Designing a nanobody against Streptococcus iniae thioredoxin

The target is the thiol reductase thioredoxin of Streptococcus iniae: MSIEAIFQAFTPVNMDQMETLLQKEELILFVGRLSCPYCRKFAPKLQQASLSQKKEVYFLDSEDLAYFDDIQAFRHQFGMTTVPALLVKHQGSLDLVCDSSMTLSEIEKRLAI

The starting binder is this nanobody, numbered sequentially along its chain: QVQLQESGGGLVQAGGSLRLSCAASGRTDGISIMAWFRQTPGKEREFVAAIYLETGRLLYADSVKGRLTISRGNAKNTVSLQMNVLKPDDTAVYYCAALEYLDSSHAAYWGQGTQVTVSS

Structure prediction before any mutation:
């Protein structure tokens, strides 16, 4: 599977949808961009974890210029200093990791909530 | 570490044309995208057009397709925005932006802006 197909397997969202998305009880959000080497290293592991844990992963393109200012404000609000960023919400609890070097097993544990 | 200088703004009648220019200086070797944004008082800053410097790929906001054209300028690290068939709604401060393309981070550098005023 090409790297482009891996990114396309995630559910895309934009900043117009983000307030509604953040109200969900459960949320798994990947923030990144296709052109980022660290995101390209991370995304295959995230997709595999999504399939093995049967969890939907939403994707926000950090390079979406139409929403540039909104994305910067969102990332600042949640402390997303780098990409890839993985935001996991479970029963009102939020967990953020900005670490492309996470192993598949570490990612699976975070999704298995 | 990147400085941007816009020029070419001014007053023009509806239906007229302007050409904006932006020159980047400083540490420009990490810049991957040069773009134009615009802002009117009381509104959020709006994306207009971008060029991906490595590939030459062009991207436009739907509101400006067919009327505004981004291109490389005459000098290195220069981009232009050709603005045709201008409308009063195009009145705004136009900002040049340079987007740095680093592995895990993304920095934006902004010019001071140039005013474009389109009179009816």
């Amino acid at each position: 599977m090409s790297i482009e197909a891996i990114f396309q397997a995630f559910t895309p969202v934009n900043m117009d949808q983000m307030e509604t998305l953040l109200q969900k009880e459960e949320l798994i959000l990947f923030v990144g961009r296709l052109s980022c080497p660290y995101c390209r290293k991370f995304a295959p592991k995230l997709q595999q974890a999504s399939l093995s844990q049967k969890k939907e992963v939403y994707f926000l393109d950090s390079e979406d210029l139409a929403y540039f200012d909104d994305i910067q404000a969102f990332r600042h609000q949640f402390g997303m200093t780098t990409v890839p960023a993985l935001l996991v919400k479970h029963q009102g609890s939020l967990d953020l990791v900005c670490d492309s070097s996470m192993t598949l097993s570490e990612i699976e544990k975070r999704l298995a909530i | 570490q990147v400085q941007l200088q816009e020029s070419g703004g001014g007053l023009v009648q509806a239906g007229g044309s302007l050409r904006l220019s932006c020159a980047a200086s400083g540490r420009t070797d990490g810049i991957s995208i040069m773009a134009w944004f615009r802002q009117t008082p009381g509104k959020e800053r709006e994306f207009v057009a971008a060029i991906y410097l490595e590939t030459g790929r062009l991207l436009y906001a739907d509101s400006v397709k067919g009327r505004l054209t981004i291109s490389r300028g005459n000098a290195k690290n220069t981009v232009s925005l050709q603005m045709n068939v201008l409308k009063p709604d195009d009145t705004a401060v136009y900002y040049c932006a340079a987007l740095e393309y680093l592995d895990s981070s993304h920095a934006a550098y902004w010019g001071q802006g140039t005013q474009v005023t389109v009179s009816s």

All structures and binding effects here are model predictions, and experiments might show something different.

Step 1. In the binder's CDR2, A50 grazes the target's L65. Does A50T leave binding affinity intact?

Result: No, predicted affinity drops sharply, and the starting design remains the current lead. The variant has no reliable pose, so the cause is uncertain, but a branched, polar threonine may not fit where alanine does.

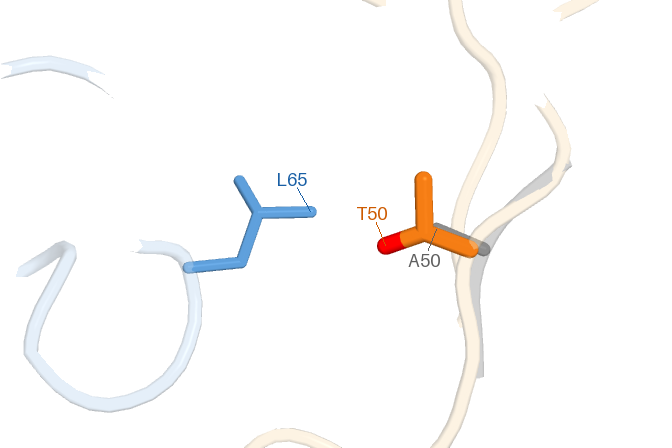
A50T is laid onto the earlier pose near target L65, with the old side chain gray, the new one orange and the target blue. Here and below, any dashes link polar atoms that lie close in one sampled model; some don't hold up in repeat predictions, and the text doesn't count them.

Step 2. In CDR3, H106 lightly touches target R33, S62 and E63. Would you expect H106V to improve, impair or maintain binding?

Result: It likely improves binding greatly, and this variant becomes the current lead. V106 packs against target F68, while binder I33 shifts its contact from target E63 to L65. A compact hydrophobic side chain probably suits the phenyl ring better than histidine suits its polar neighbors.

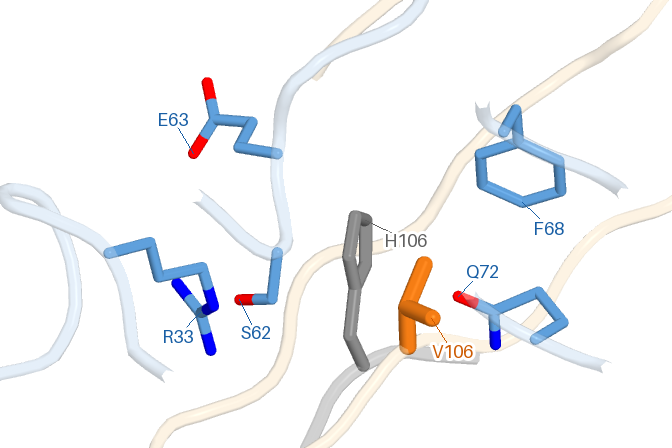
H106V is shown with target R33, S62, E63 and F68.

Step 3. Y101 in CDR3 lies against target R33 and E63. Is the Y101L variant a poorer binder than the current lead?

Result: Yes, it is predicted to be poorer. Leucine keeps only the E63 contact, and binder I33 loses target L65. It may lack the reach and polar tip to serve both charged residues.

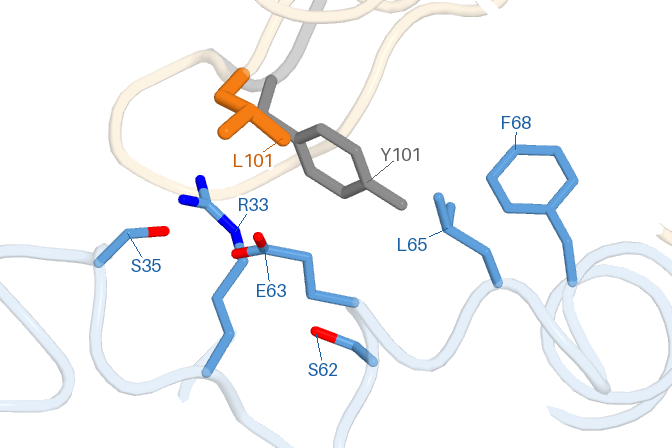
Y101L is shown with target R33, E63 and L65.

Step 4. Y101 contacts target R33 and E63, and S105, also in CDR3, brushes target R33 and T81. Do Y101F and S105G together leave affinity intact?

Result: No, computed affinity drops sharply. F101 keeps both partners and G105 still brushes R33, so the contacts explain little. The missing hydroxyls or a looser loop could be responsible.

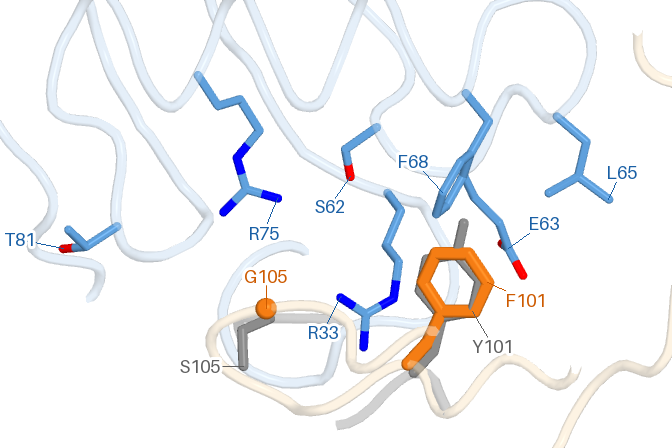
Y101F and S105G are shown with target R33, E63 and T81.

Step 5. Y52 in CDR2 hydrogen-bonds to target E63, and S105 lightly touches target R33 and T81. Would Y52F with S105P improve, impair or maintain binding?

Result: The pair likely impairs it severely. F52 cannot form the hydrogen bond and only grazes E63, while P105 grazes target R75 and T81. Binder D103 also loses its backbone hydrogen bond to target R33 and its packing with P37 and Y38. Proline may distort CDR3, though either replacement could be costly.

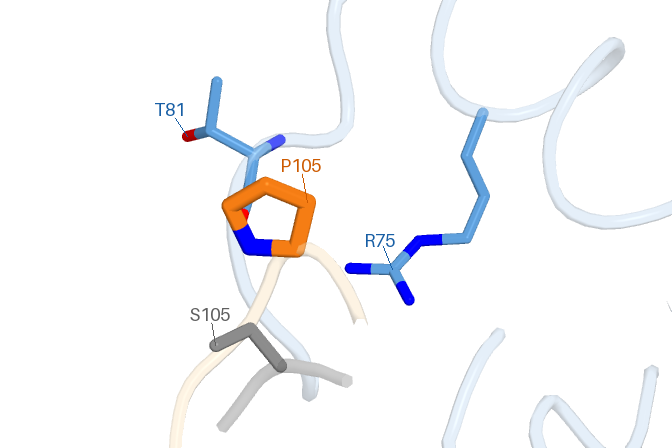
S105P is shown with target R75 and T81.

Step 6. Y52 donates a hydrogen bond to target E63. Is the Y52S variant a poorer binder than the current lead?

Result: Yes, it is modelled as poorer. S52 makes no lasting contact with the target. Serine has a hydroxyl too, but apparently needs the length of tyrosine's ring to reach the carboxylate.

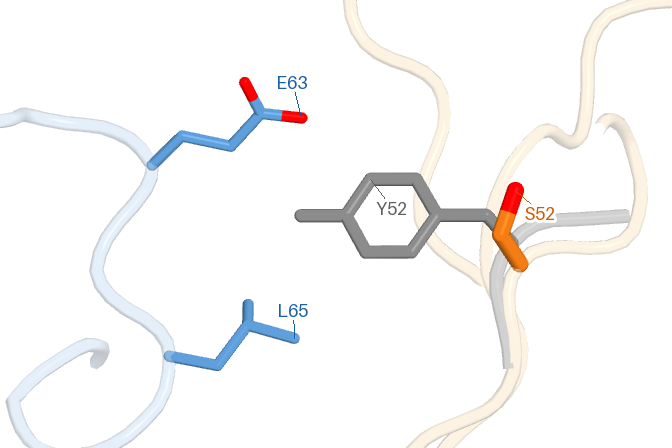
Y52S is shown with target E63 and L65.

Step 7. I33 in CDR1 rests on target L65. S104 in CDR3 packs against target Y38 and T82 and forms a backbone-to-backbone hydrogen bond with V83. Do I33F and S104E together leave affinity intact?

Result: No, predicted affinity falls steeply, and no dependable pose emerges. Both replacements add bulk, so crowding is plausible, but their effects cannot be separated here.

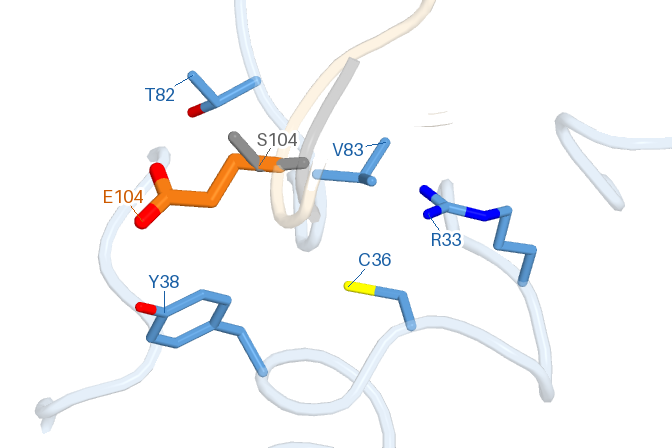
S104E is shown with target Y38, T82 and V83.

Step 8. Y101 spans target R33 and E63. Would Y101V improve, impair or maintain binding?

Result: It likely impairs binding severely. Valine touches only R33, and three other binder contacts disappear: I33 with target L65, Y52 with target E63, and V106 with target F68. This suggests that the large ring helps hold neighboring parts of the interface in place.

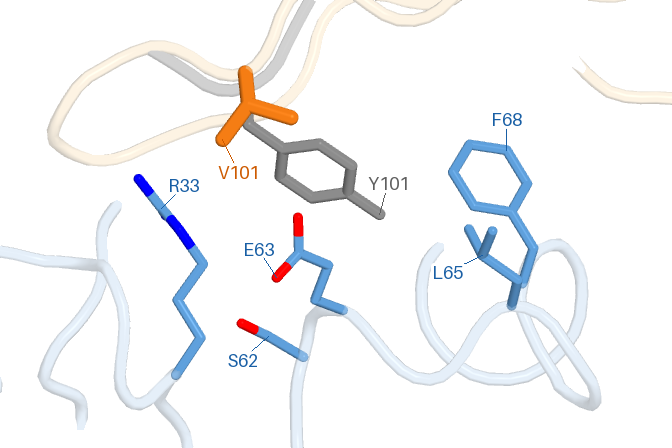
Y101V is shown with target R33, E63, L65 and F68.

Step 9. I33 packs against target L65, and S105 skims target R33 and T81. Is the variant with I33V and S105G a poorer binder than the current lead?

Result: Yes, it is predicted to be poorer. V33 only grazes L65, and G105 grazes target R75. Binder D103 loses its backbone bond to target R33 and its contact with P37, and binder S104 loses target T82. Losses clustered in CDR3 hint that glycine loosens the loop.

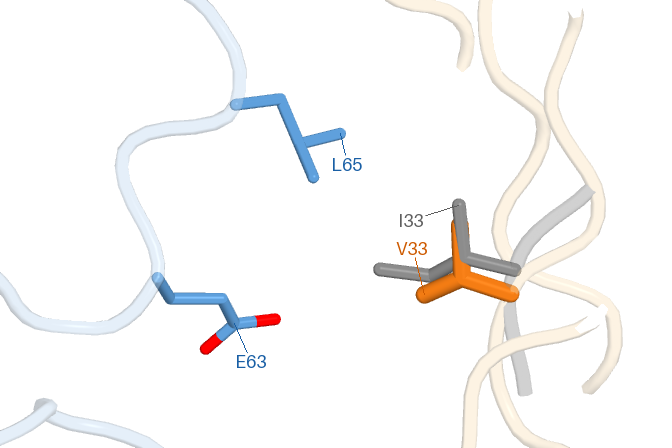
I33V is shown with target E63 and L65.

Step 10. In CDR3, L99 packs against target F68, and the backbone of L102 hydrogen-bonds to target R33. Do L99I and L102R together leave affinity intact?

Result: Predicted affinity actually increases, and both are carried into the current lead. I99 and R102 keep the same contacts, which leaves the gain unexplained. Isoleucine may fit F68 better, or arginine may suit solvent better, but neither is tested alone.

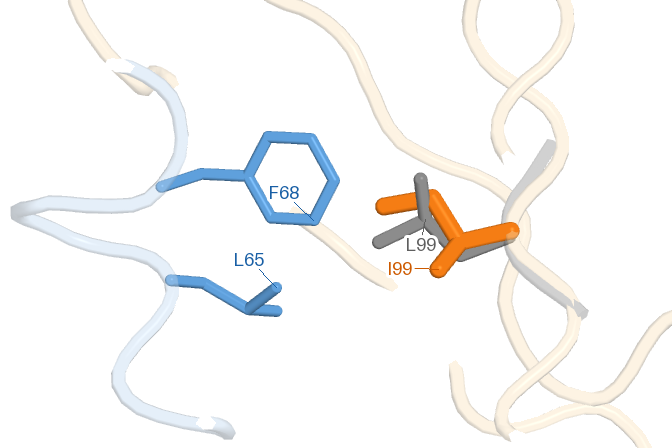
L99I is shown with target L65 and F68.

Step 11. Y101 meets target R33 and E63, while S104 touches target Y38 and T82 and bonds to the V83 backbone. Would Y101F with S104G improve, impair or maintain binding?

Result: The pair likely impairs it. F101 retains both contacts, while G104 keeps the backbone bond but loses Y38 and T82. That lost packing may contribute, although the two replacements are confounded.

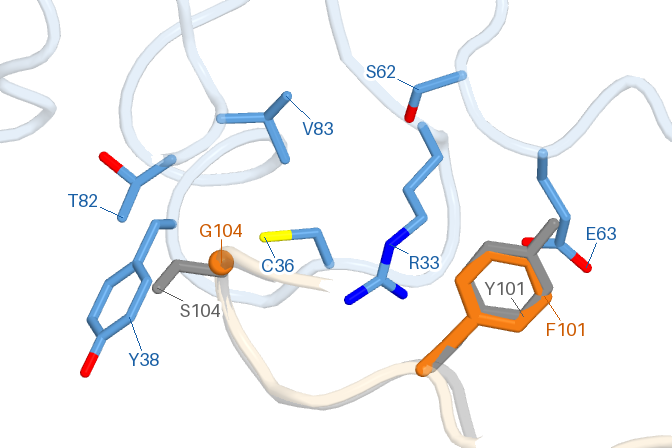
S104G and Y101F are shown with target R33, Y38, E63, T82 and V83.

Step 12. Y101 sits against target R33 and E63. Is the variant with Y101F alone a poorer binder than the current lead?

Result: Yes, it is computed to be poorer, although F101 touches the same residues. The contacts give no explanation, but tyrosine's hydroxyl plausibly suits these charged surroundings. This replacement could therefore account for some of the loss in steps 4 and 11.

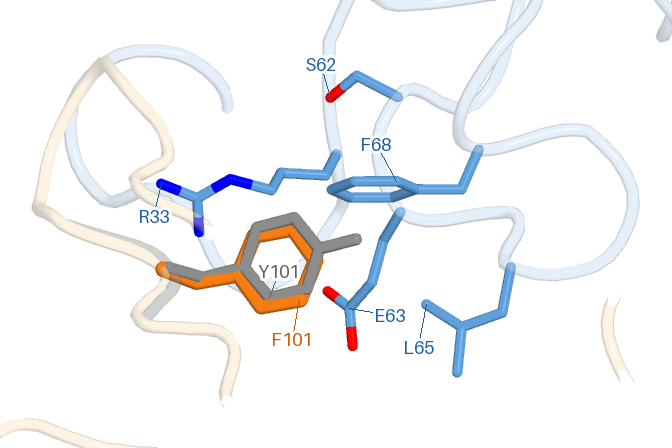
Y101F is shown with target R33 and E63.

Step 13. D103 in CDR3 packs against target P37 and Y38, and its backbone hydrogen-bonds to target R33. Does D103G leave affinity intact?

Result: No, modelled affinity drops. Glycine keeps the backbone bond but loses both packing contacts, and binder R102 loses its own bond to target R33. Removing the side chain probably costs both contact surface and loop stiffness.

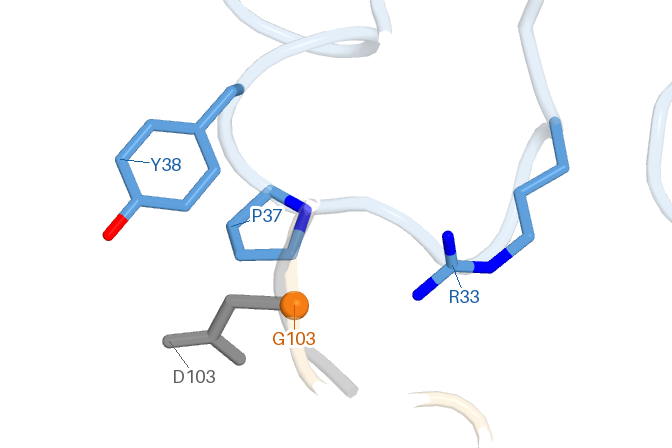
D103G is shown with target R33, P37 and Y38.

Step 14. D103 touches target P37 and Y38 and bonds through its backbone to R33. Would D103A improve, impair or maintain binding?

Result: It likely maintains binding, and the current lead keeps D103. Alanine loses P37 but retains Y38 and the backbone bond. A methyl group appears sufficient, suggesting that the negative charge matters little.

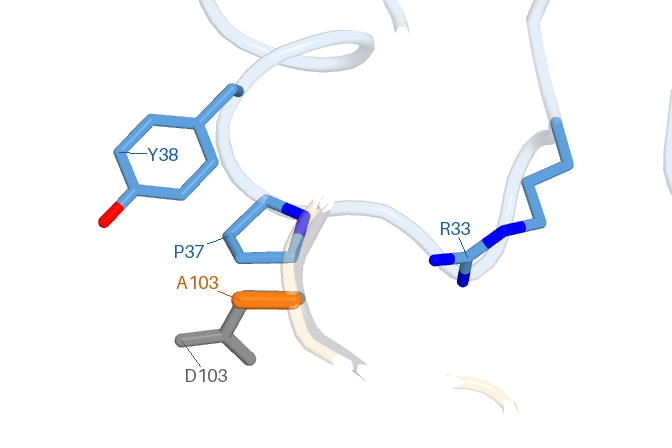
D103A is shown with target R33, P37 and Y38.

Step 15. Binder I33 lies against target L65. Is the variant with I33V alone a poorer binder than the current lead?

Result: No, it is predicted to be better and becomes the current lead. V33 only grazes L65, and binder D103 loses its backbone bond to target R33, so the contacts do not explain the gain. A smaller side chain may ease the fit. This points to S105G as the liability in step 9, though the lead was different then.

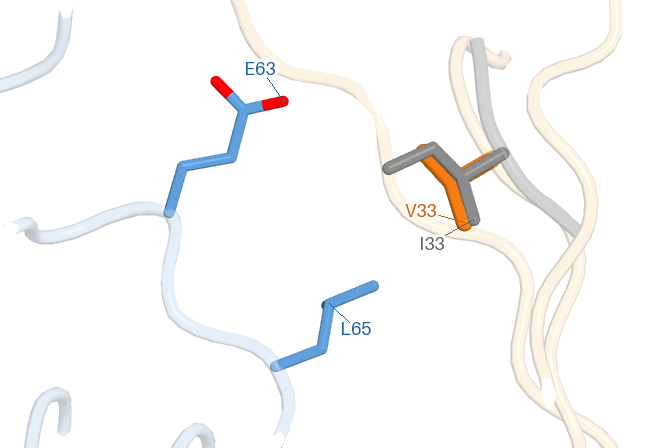
I33V is shown beside target E63 and L65.

Step 16. The R102 backbone hydrogen-bonds to target R33, and S104 contacts target Y38, T82 and the V83 backbone. Do R102Q and S104E together leave affinity intact?

Result: No, predicted affinity drops. Those contacts all persist, and binder D103 even regains its bond to target R33, so they offer no explanation. The pair makes CDR3 more negative, which may be unfavorable against an already acidic target surface.

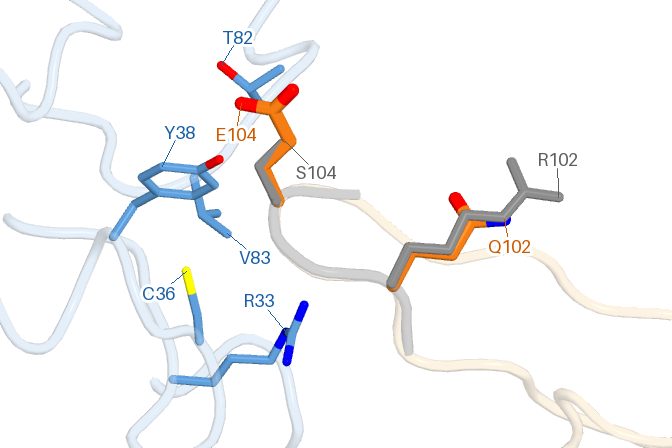
S104E and R102Q are shown with target R33, Y38, T82 and V83.

Step 17. D103 rests against target P37 and Y38. Would D103N improve, impair or maintain binding?

Result: It likely maintains binding, and the current lead is unchanged. Similar in shape but neutral, asparagine keeps both contacts, again suggesting that packing matters more than charge here.

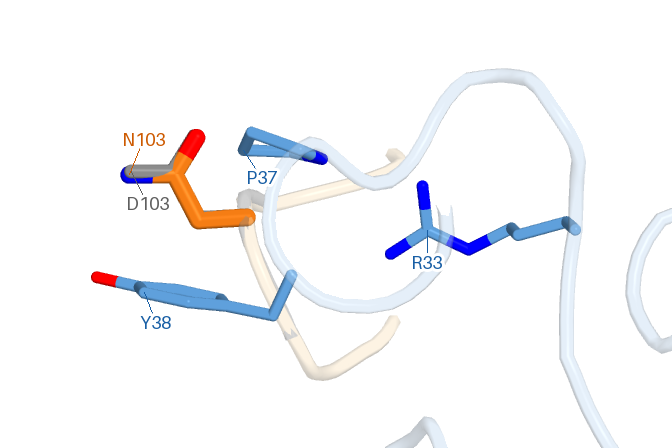
D103N is shown with target R33, P37 and Y38.

Step 18. The backbone of S105 now hydrogen-bonds to target R33. Is the S105V variant a poorer binder than the current lead?

Result: Yes, it is predicted to be poorer. V105 keeps that bond and binder D103 gains one to target R33, but binder R102 loses its own and D103 slips off target P37. Branched valine probably shifts the loop's shape.

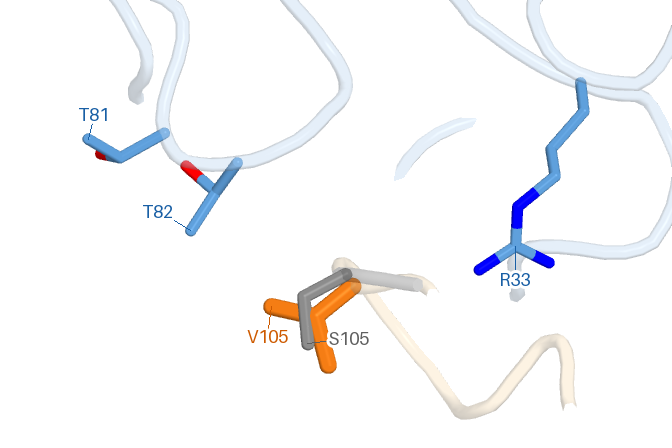
S105V is shown with target R33, T81 and T82.

The best design overall carries I33V, L99I, L102R and H106V. It has a confidently modelled interface and is predicted to bind far better than the starting nanobody: QVQLQESGGGLVQAGGSLRLSCAASGRTDGISVMAWFRQTPGKEREFVAAIYLETGRLLYADSVKGRLTISRGNAKNTVSLQMNVLKPDDTAVYYCAAIEYRDSSVAAYWGQGTQVTVSS

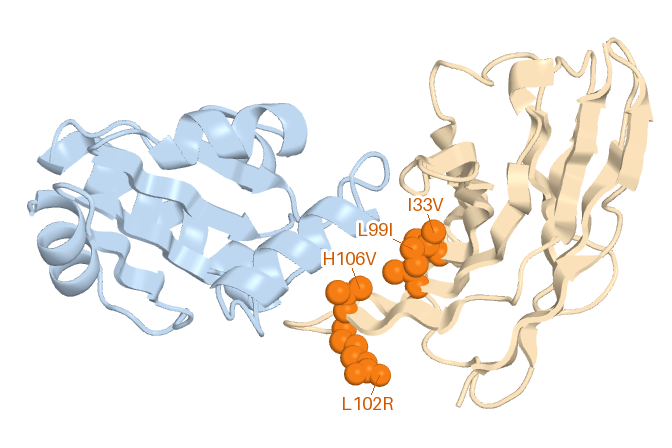
The final complex is shown with the target pale blue, the binder pale orange and the side chains that differ from the start as orange spheres.

The predictions favor a hydrophobic cradle for target F68, formed by binder F37, I99, V106, A108 and W110, with valine at 106 bringing the largest gain. Binder F47 covers target L65 and A66, and binder R45 forms a salt bridge with target D69, although neither is varied. Tyrosine is preferred at binder 52, to hydrogen-bond to target E63, and at 101, to span target R33 and E63.

In CDR3, the backbone holds target R33 through binder R102 and S105, and target V83 through S104. Serine at 104 and 105 is favored over every variant tried, though most carry a second replacement. Binder 103 accepts aspartate, asparagine or alanine against target Y38, and binder 33 does best with valine.

The predictions argue against threonine at binder 50, replacing either tyrosine, glycine at 103 and valine at 105. On evidence from paired replacements only, they also discourage phenylalanine at 33, glycine or glutamate at 104, and glycine or proline at 105.